# Shaping a nanobody against ribosome-binding factor A

The target is ribosome-binding factor A from Clostridia: MKEKREKRLEKEFRKNIYELLTSKIKNPYITEMFAITAVTVTSDLETADVYVSVFSGSEEAKQRTFEAIASSAGEVRTLLSREMRIRTVPKLNFKKDESFAYGAKIDKIIDGFTYGEHNDDN

The starting nanobody is: EVQVVESGGGLVQPGGSLRLSCAASGFTFNSLLLAMAWYRQAPGNQHERVAIIYLDGRTNYPDSVKGRFTISRDNAKNTGYLQMNSLKSEDTAVYYCARLTFDPRDPEPYLYWGQGTQVTVSS

Co-folded model of the target and the binder:
């Protein structure tokens, strides 16, 4: 499998999954702000790990929002097939991206800055 | 084009207080603020983080300023603050505000900082 094609597909999944969850999925328990931070697809394209960060000051609300997002996996998969015109969409496994919850990733990024230098290529 | 501007620095005697401000502008403030931090740098030294406030409101300080410095923010004004009490000569430095933002539509963190504000603690 070509690395460039795989990375492009993962980026397209990430963007489309976010849009579907925010515009098409009608789940009242998705109450907190979230992002799809990464998608990794297995080489056989059978499964995709979809990493979600949920942002809230309430751990209960974060968990509720994550569970609601995860419970939408089947509906998201169906809509994703239509939106991307793909015959086979991998099974979506939603996973927590907790690097922002404990501040470790935040500390690494913010402490790495140098005046006049970029540590992040965007 | 987000801009960060620090202000509130100046000359103060030992034992005095200052309140620094960190104003963000640039007309795209719908991005999520993951963290805001204050750093300081004296000539010839590496920068040192003196305060951080995270999205959930938790704060952290190094021992050198703990109990004397307080970070806060006003999200409605896109402004953060550093209250500095019981100032010492070793607190003399240029103070920088760093803001780490996140766009959930295209999840890529952006780090912004200003040009700094000078704090001089001198008798």
């Amino acid at each position: 499998m070509k690395e460039k094609r795989e990375k492009r597909l993962e980026k397209e999944f990430r963007k489309n999954i976010y849009e579907l969850l925010t515009s098409k999925i009608k789940n009242p328990y998705i109450t907190e702000m979230f992002a799809i931070t990464a998608v990794t697809v297995t080489s056989d394209l059978e499964t995709a790990d979809v990493y979600v960060s949920v942002f809230s000051g309430s751990e209960e609300a974060k968990q509720r929002t994550f569970e609601a997002i995860a419970s939408s996996a089947g509906e998201v998969r169906t809509l994703l097939s239509r939106e991307m015109r793909i015959r086979t969409v991998p099974k979506l496994n939603f996973k927590k991206d907790e690097s922002f919850a404990y501040g470790a990733k935040i500390d690494k990024i913010i402490d790495g800055f140098t005046y006049g230098e970029h540590n992040d290529d965007n | 084009e987000v801009q960060v501007v620090e202000s509130g620095g100046g000359l103060v005697q030992p034992g005095g207080s200052l309140r620094l401000s960190c104003a963000a502008s640039g007309f795209t403030f719908n991005s999520l603020l993951l963290a805001m931090a204050w750093y300081r740098q004296a000539p010839g030294n590496q920068h040192e983080r003196v305060a951080i406030i995270y999205l959930d409101g938790r704060t952290n300080y190094p021992d050198s300023v703990k109990g004397r410095f307080t970070i806060s923010r006003d999200n409605a004004k896109n402004t953060g603050y550093l209250q500095m009490n019981s100032l010492k000569s070793e607190d003399t430095a240029v103070y920088y505000c760093a803001r780490l933002t996140f766009d959930p539509r295209d999840p890529e963190p952006y780090l912004y900082w200003g040009q700094g504000t000078q704090v001089t603690v001198s008798s």

The site has a helical part and a strand part. On the helical side, the target's Phe100, Ile106, Ile109, Ile110 and neighbouring Phe113 form a hydrophobic stripe, while its Asp107 and Asp111 face the binder's Tyr39, Arg49 and Tyr54. The binder's CDR3 loop crosses the target's strand residues Ala35 and Phe55 toward Met33, Tyr18 and Arg14.

All structures and all effects of mutations described here are computed predictions, not measurements. Numbering is sequential along each chain and follows no antibody scheme. Each variant is built on the working design, the best sequence so far.

## 1. A37Y and F102H

In this binder, A37Y with F102H is predicted to reduce binding sharply. Originally, the binder's Ala37 rests against target Ile110, and its Phe102 against target Ala35, Phe55 and Phe100. The variant cannot be placed reliably, so its contacts are unknown. Tyrosine may crowd a small space, or histidine may be too polar for its hydrophobic neighbours. The starting design stays.

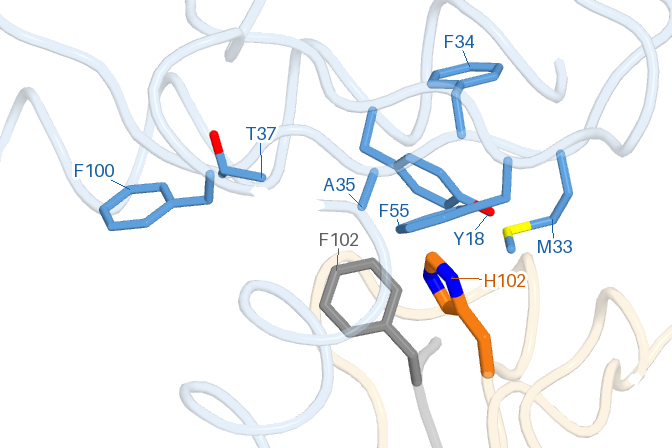
F102H near target Ala35, Phe55 and Phe100, with the old side chain gray, the new one orange and target residues blue. These views use one predicted model apiece and draw its polar contacts as dashes; the description keeps to bonds found in a majority of the models.

## 2. S31L and P104L

Relative to the working design, S31L with P104L is predicted to bind better. Binder position 31 makes no lasting contact before or after. In CDR3, Pro104 lies against target Tyr18, Met33 and Ala35, whereas Leu104 meets target Met33 and Phe55. Leucine's longer reach into this hydrophobic patch plausibly helps, although the two mutations are not separated. Both carry forward.

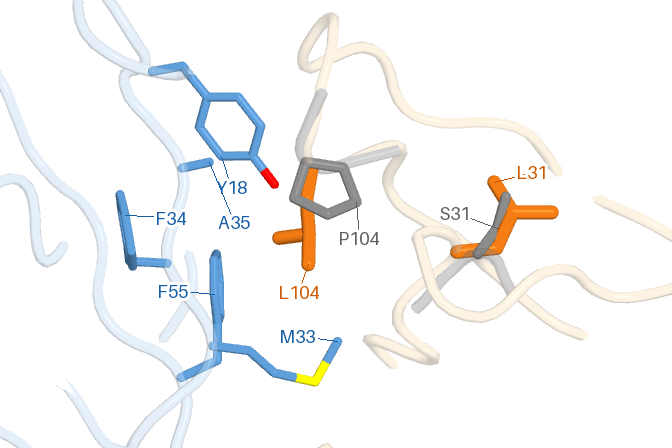
P104L and S31L, with target Tyr18, Met33, Ala35 and Phe55.

## 3. L104F and Y110G

The predicted affinity of the L104F and Y110G variant comes out behind the working design. The binder's Phe104 keeps target Met33 but trades Phe55 for Tyr18 and Phe34, suggesting that a ring fits the patch differently. Its Gly110 gives up only a glancing contact with target Phe113. The pair is dropped.

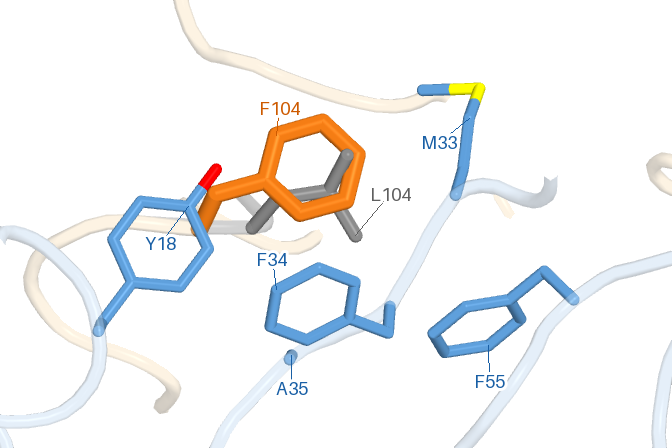
L104F among target Tyr18, Met33, Phe34 and Phe55.

## 4. Y54V and R58V

Together, Y54V and R58V greatly reduce predicted binding. In CDR2, Tyr54 lies over target Gly103 and Ile106 and hydrogen-bonds to Asp107; valine retains only Ile106. The binder's Arg58 bonds to the backbone of target Ala101, a link that also disappears. Valine's short side chain cannot donate hydrogen bonds, which likely explains the loss. Neither mutation is kept.

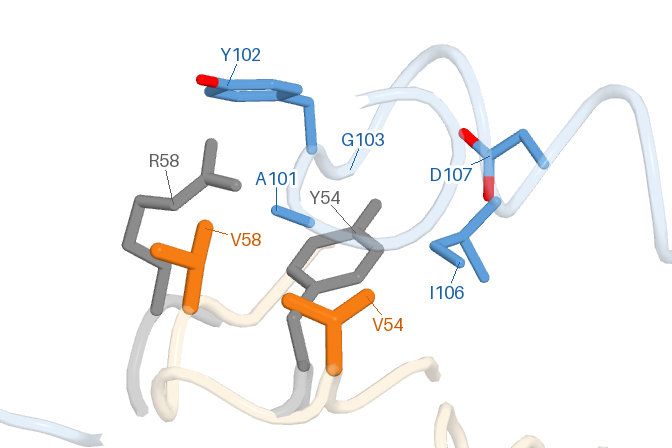
Y54V and R58V beside target Ala101, Gly103, Ile106 and Asp107.

## 5. F102L and L111I

Compared with the working design, F102L with L111I is expected to bind better. Both CDR3 positions keep their partners: target Phe55 and Phe100 for Leu102, target Ile110 and Phe113 for Ile111. Elsewhere, the binder's Arg105 and Trp113 gain hydrogen bonds involving backbone atoms to target Arg14 and Thr114, and its Pro109 meets target Phe100. Reshaping hydrophobic side chains may let the loop settle more closely. Both are retained.

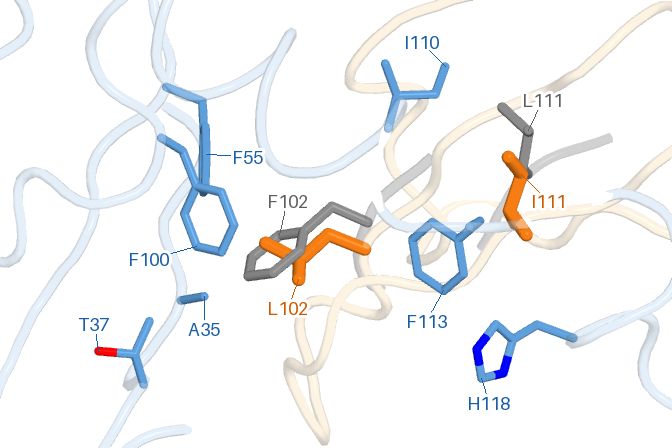
F102L and L111I, with target Phe55, Phe100, Ile110 and Phe113.

## 6. A37V and P107G

The computed affinity of the A37V and P107G variant comes out about even. Binder position 37 only grazes target Ile110 as either residue. Glycine at binder position 107 loosens proline's contact with target Ala35 and Thr37, while the binder's Glu108 gains a salt bridge to target Arg14. Gains and losses may cancel, and the working design stands.

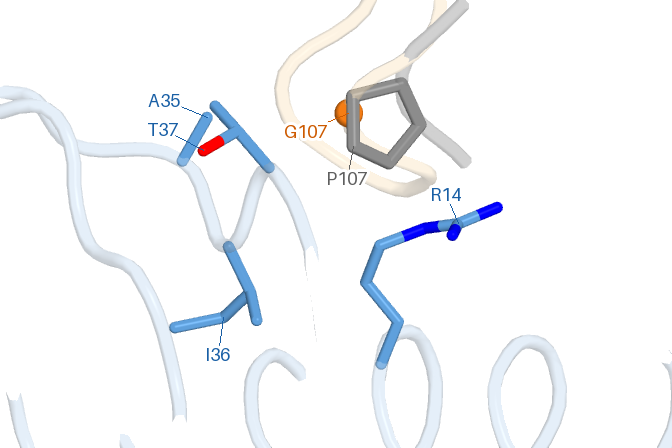
P107G near target Arg14, Ala35, Ile36 and Thr37.

## 7. L34Y, L104D and Y112W

In this binder, L34Y, L104D and Y112W severely reduce modelled binding. Beforehand, the binder's Leu34 nestles among target Phe55, Phe100 and Ile106, its Leu104 among target Tyr18, Met33 and Phe55, and its Tyr112 brushes target Asn119. No dependable bound structure emerges for the variant. Extra bulk at 34 or a charge in the hydrophobic patch at 104 could be responsible. All three are discarded.

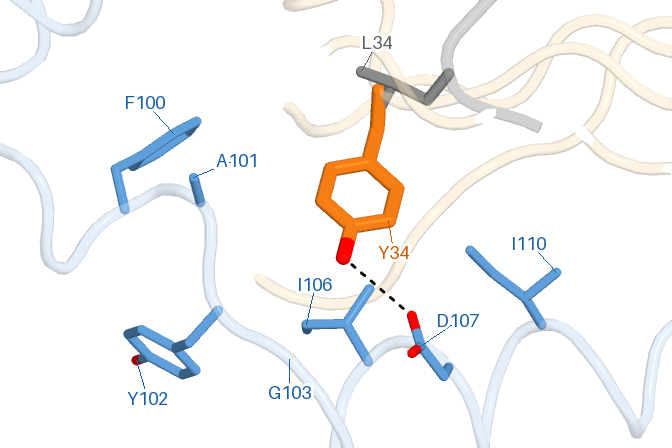
L34Y beside target Phe100, Gly103 and Ile106.

## 8. R105G, P107Q and I111V

Relative to the working design, R105G, P107Q and I111V are predicted to bind worse. Removing the binder's Arg105 costs its backbone bond to target Arg14 and its contact with Tyr18. The new Gln107 hydrogen-bonds to target Arg14 and Ile36, and Val111 keeps target Ile110 and Phe113. However, the binder's Leu100 and Leu102 lose target Phe113 and Phe100, respectively. New polar contacts apparently fail to repay the lost packing, and the variant is set aside.

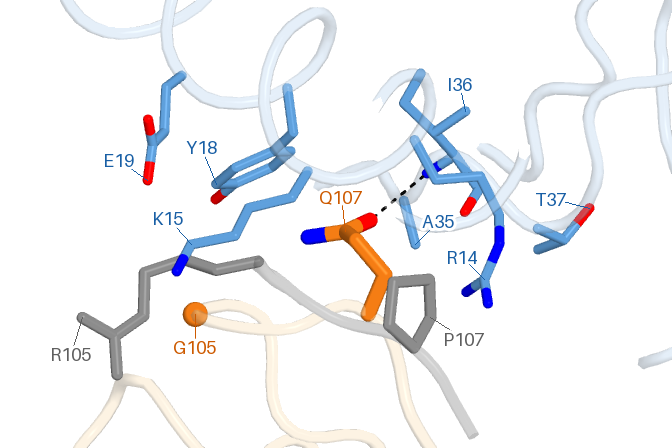
P107Q and R105G, with target Arg14, Tyr18, Ala35 and Ile36.

## 9. D106L and Y110G

The modelled affinity of the D106L and Y110G variant comes out ahead. Binder position 106 exchanges a salt bridge with target Arg14 for a backbone hydrogen bond. Position 110 surrenders tyrosine's bonds to the backbone of target His118 and Asp120, while the binder's Arg58 regains target Ala101. These contacts do not readily explain the gain. Both mutations carry forward. Since Y110G also appears in variant 3, L104F becomes the likelier liability there.

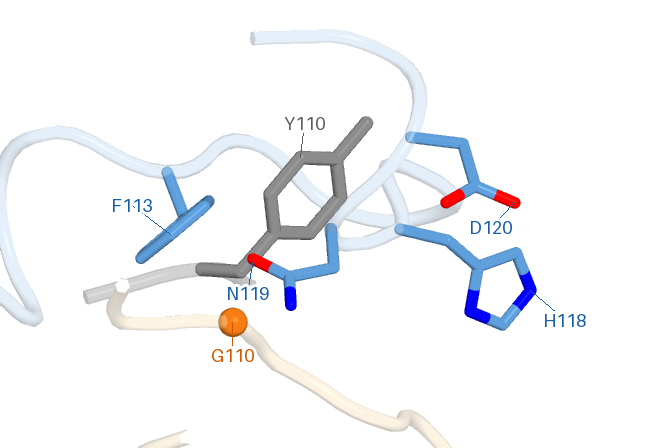
Y110G near target Phe113, His118, Asn119 and Asp120.

## 10. L32V, I52T and L104H

Combined, L32V, I52T and L104H cut predicted binding steeply. The binder's Val32 only skims target Met33 and Phe55, where leucine sat firmly, and its Thr52 loses isoleucine's contact with target Ile110. Its His104 leaves target Met33 and Phe55 and bonds to the backbone of Ile36. The binder's Leu102 also loses target Phe55, so a weakened hydrophobic cluster is a plausible cause. None is kept.

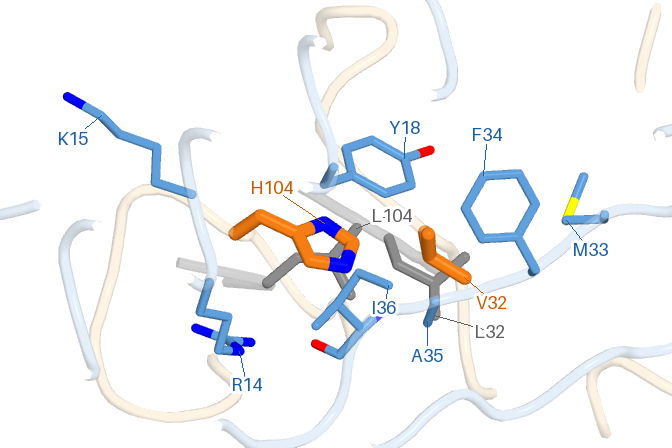
L104H and L32V with target Tyr18, Met33 and Ile36, the old binder laid onto the new pose.

## 11. F29N and L106P

Against the working design, F29N with L106P is expected to bind far worse. Binder position 29 hardly reaches target Met33 either way. Proline at binder position 106 loses the backbone bond to target Arg14; it lacks an amide hydrogen and restricts loop shape. Phe29 might also support the fold of CDR1, though the contacts cannot show this. The pair is rejected.

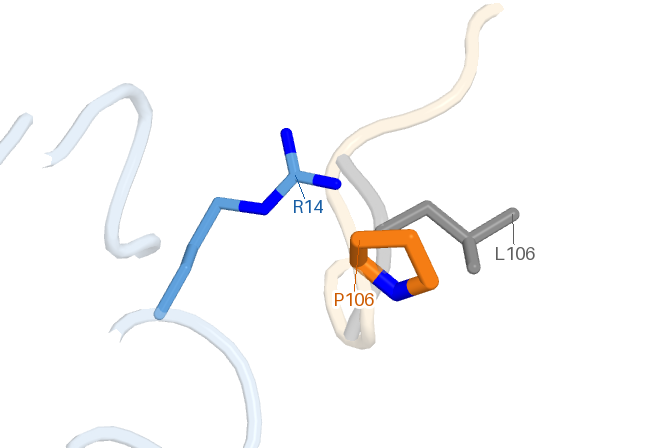
L106P next to target Arg14.

## 12. L55I and P109S

The predicted affinity of the L55I and P109S variant comes out roughly level. Binder position 55 eases away from target Phe55, and binder position 109 from target Ile109, leaving light contacts. Neither original interaction therefore seems essential. The working design is unchanged.

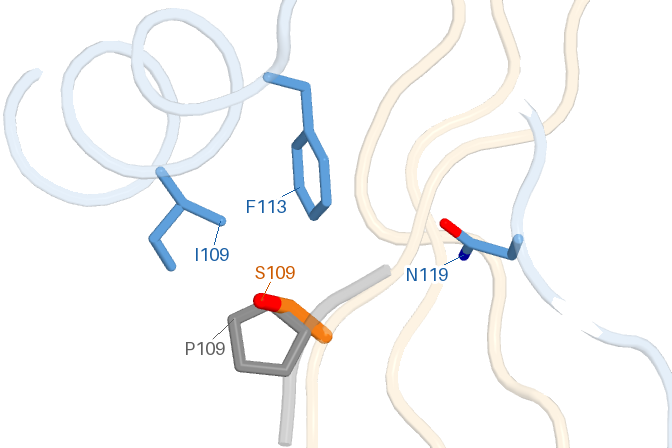
P109S with target Ile109, Phe113 and Asn119.

## 13. Y54S and L104Y

In this binder, Y54S with L104Y drastically reduces computed binding, leaving no trustworthy placement on the target. Serine is probably too short to replace the binder's Tyr54 over target Gly103, Ile106 and Asp107. Tyrosine may also fit poorly where the binder's Leu104 meets target Tyr18, Met33 and Phe55. Both readings agree with variants 3 and 4, and neither mutation is adopted.

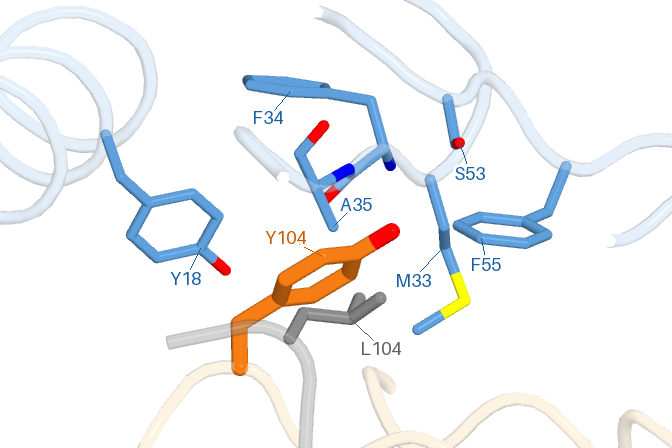
L104Y with target Tyr18, Met33 and Phe55, the variant laid onto the earlier design's pose.

## 14. F29Y and A37S

Relative to the working design, F29Y with A37S is predicted to bind worse. Binder positions 29 and 37 remain in marginal contact with target Met33 and Ile110, respectively. The binder's Ile52 loses target Ile110, but the contacts explain little. A serine hydroxyl may be unwelcome beside the hydrophobic stripe. Both are dropped.

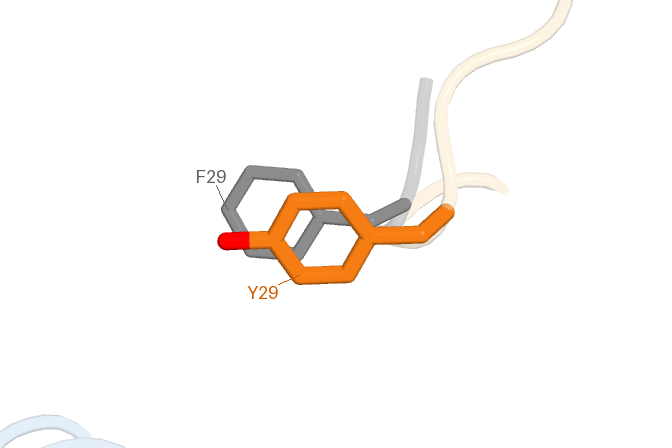
F29Y, with no target residue close enough to be drawn.

## 15. L32V, L33I and P109E

The computed affinity of the L32V, L33I and P109E variant comes out ahead. The binder's Val32 keeps target Met33 and Phe55, its Glu109 keeps target Ile109, and its position 33 still has no stable contact. The binder's Leu34 regains target Ile106, while its Ile52 loses target Ile110. A subtle adjustment of CDR1 may help, but no single mutation can be credited. Val32 is tolerated here, pointing to I52T or L104H in variant 10. All three are kept.

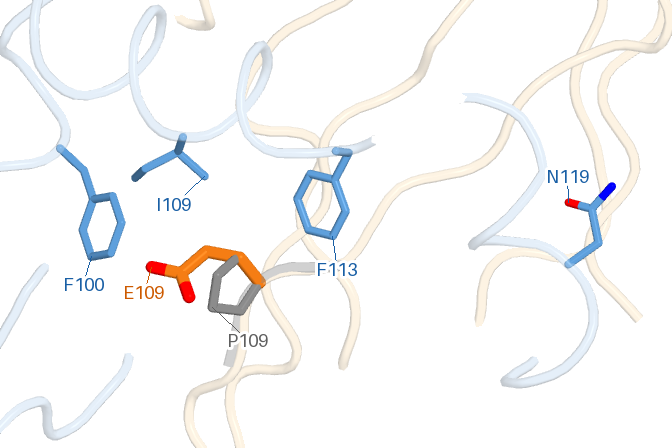
P109E near target Phe100, Ile109 and Phe113.

## What the target asks of a binder

The best design overall is: EVQVVESGGGLVQPGGSLRLSCAASGFTFNLVILAMAWYRQAPGNQHERVAIIYLDGRTNYPDSVKGRFTISRDNAKNTGYLQMNSLKSEDTAVYYCARLTLDLRLPEEGIYWGQGTQVTVSS

It carries S31L, L32V, L33I, F102L, P104L, D106L, P109E, Y110G and L111I, and is predicted to bind far better than the start, with a confidently modelled interface.

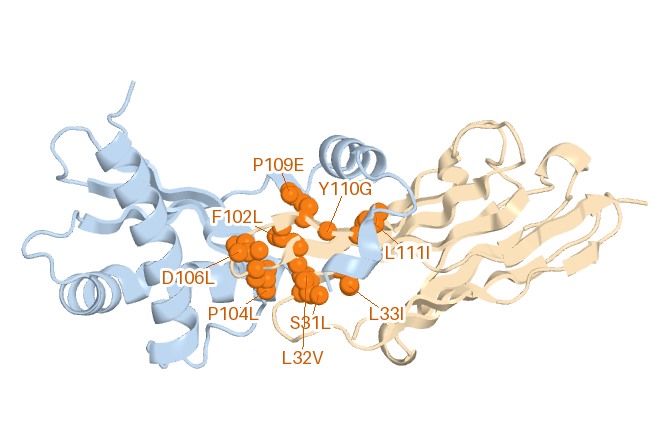
The final complex, with the target pale blue, the binder pale orange and side chains that differ from the start as orange spheres.

The predictions favor aliphatic side chains around the target's Met33, Phe55 and Phe100, supplied by the binder's Val32, Leu34, Leu102 and Leu104. The binder's Leu100 and Ile111 similarly cover target Ile110 and Phe113. The target's Asp107 and Asp111 call for hydrogen-bond donors and positive charge, provided by the binder's Tyr39, Arg49 and Tyr54. At the edges, the binder's Arg58 bonds to target Ala101, and its backbone at 105 and 106 engages target Arg14.

Because mutations always come in groups, the cautions are inferences. The predictions disfavor aromatic or polar replacements at binder position 104, small residues at 54, histidine at 102, proline at 106, tyrosine at 34, and tyrosine or serine at 37. They also favor leaving the binder's Phe29 alone, while its positions 55 and 109 appear more forgiving.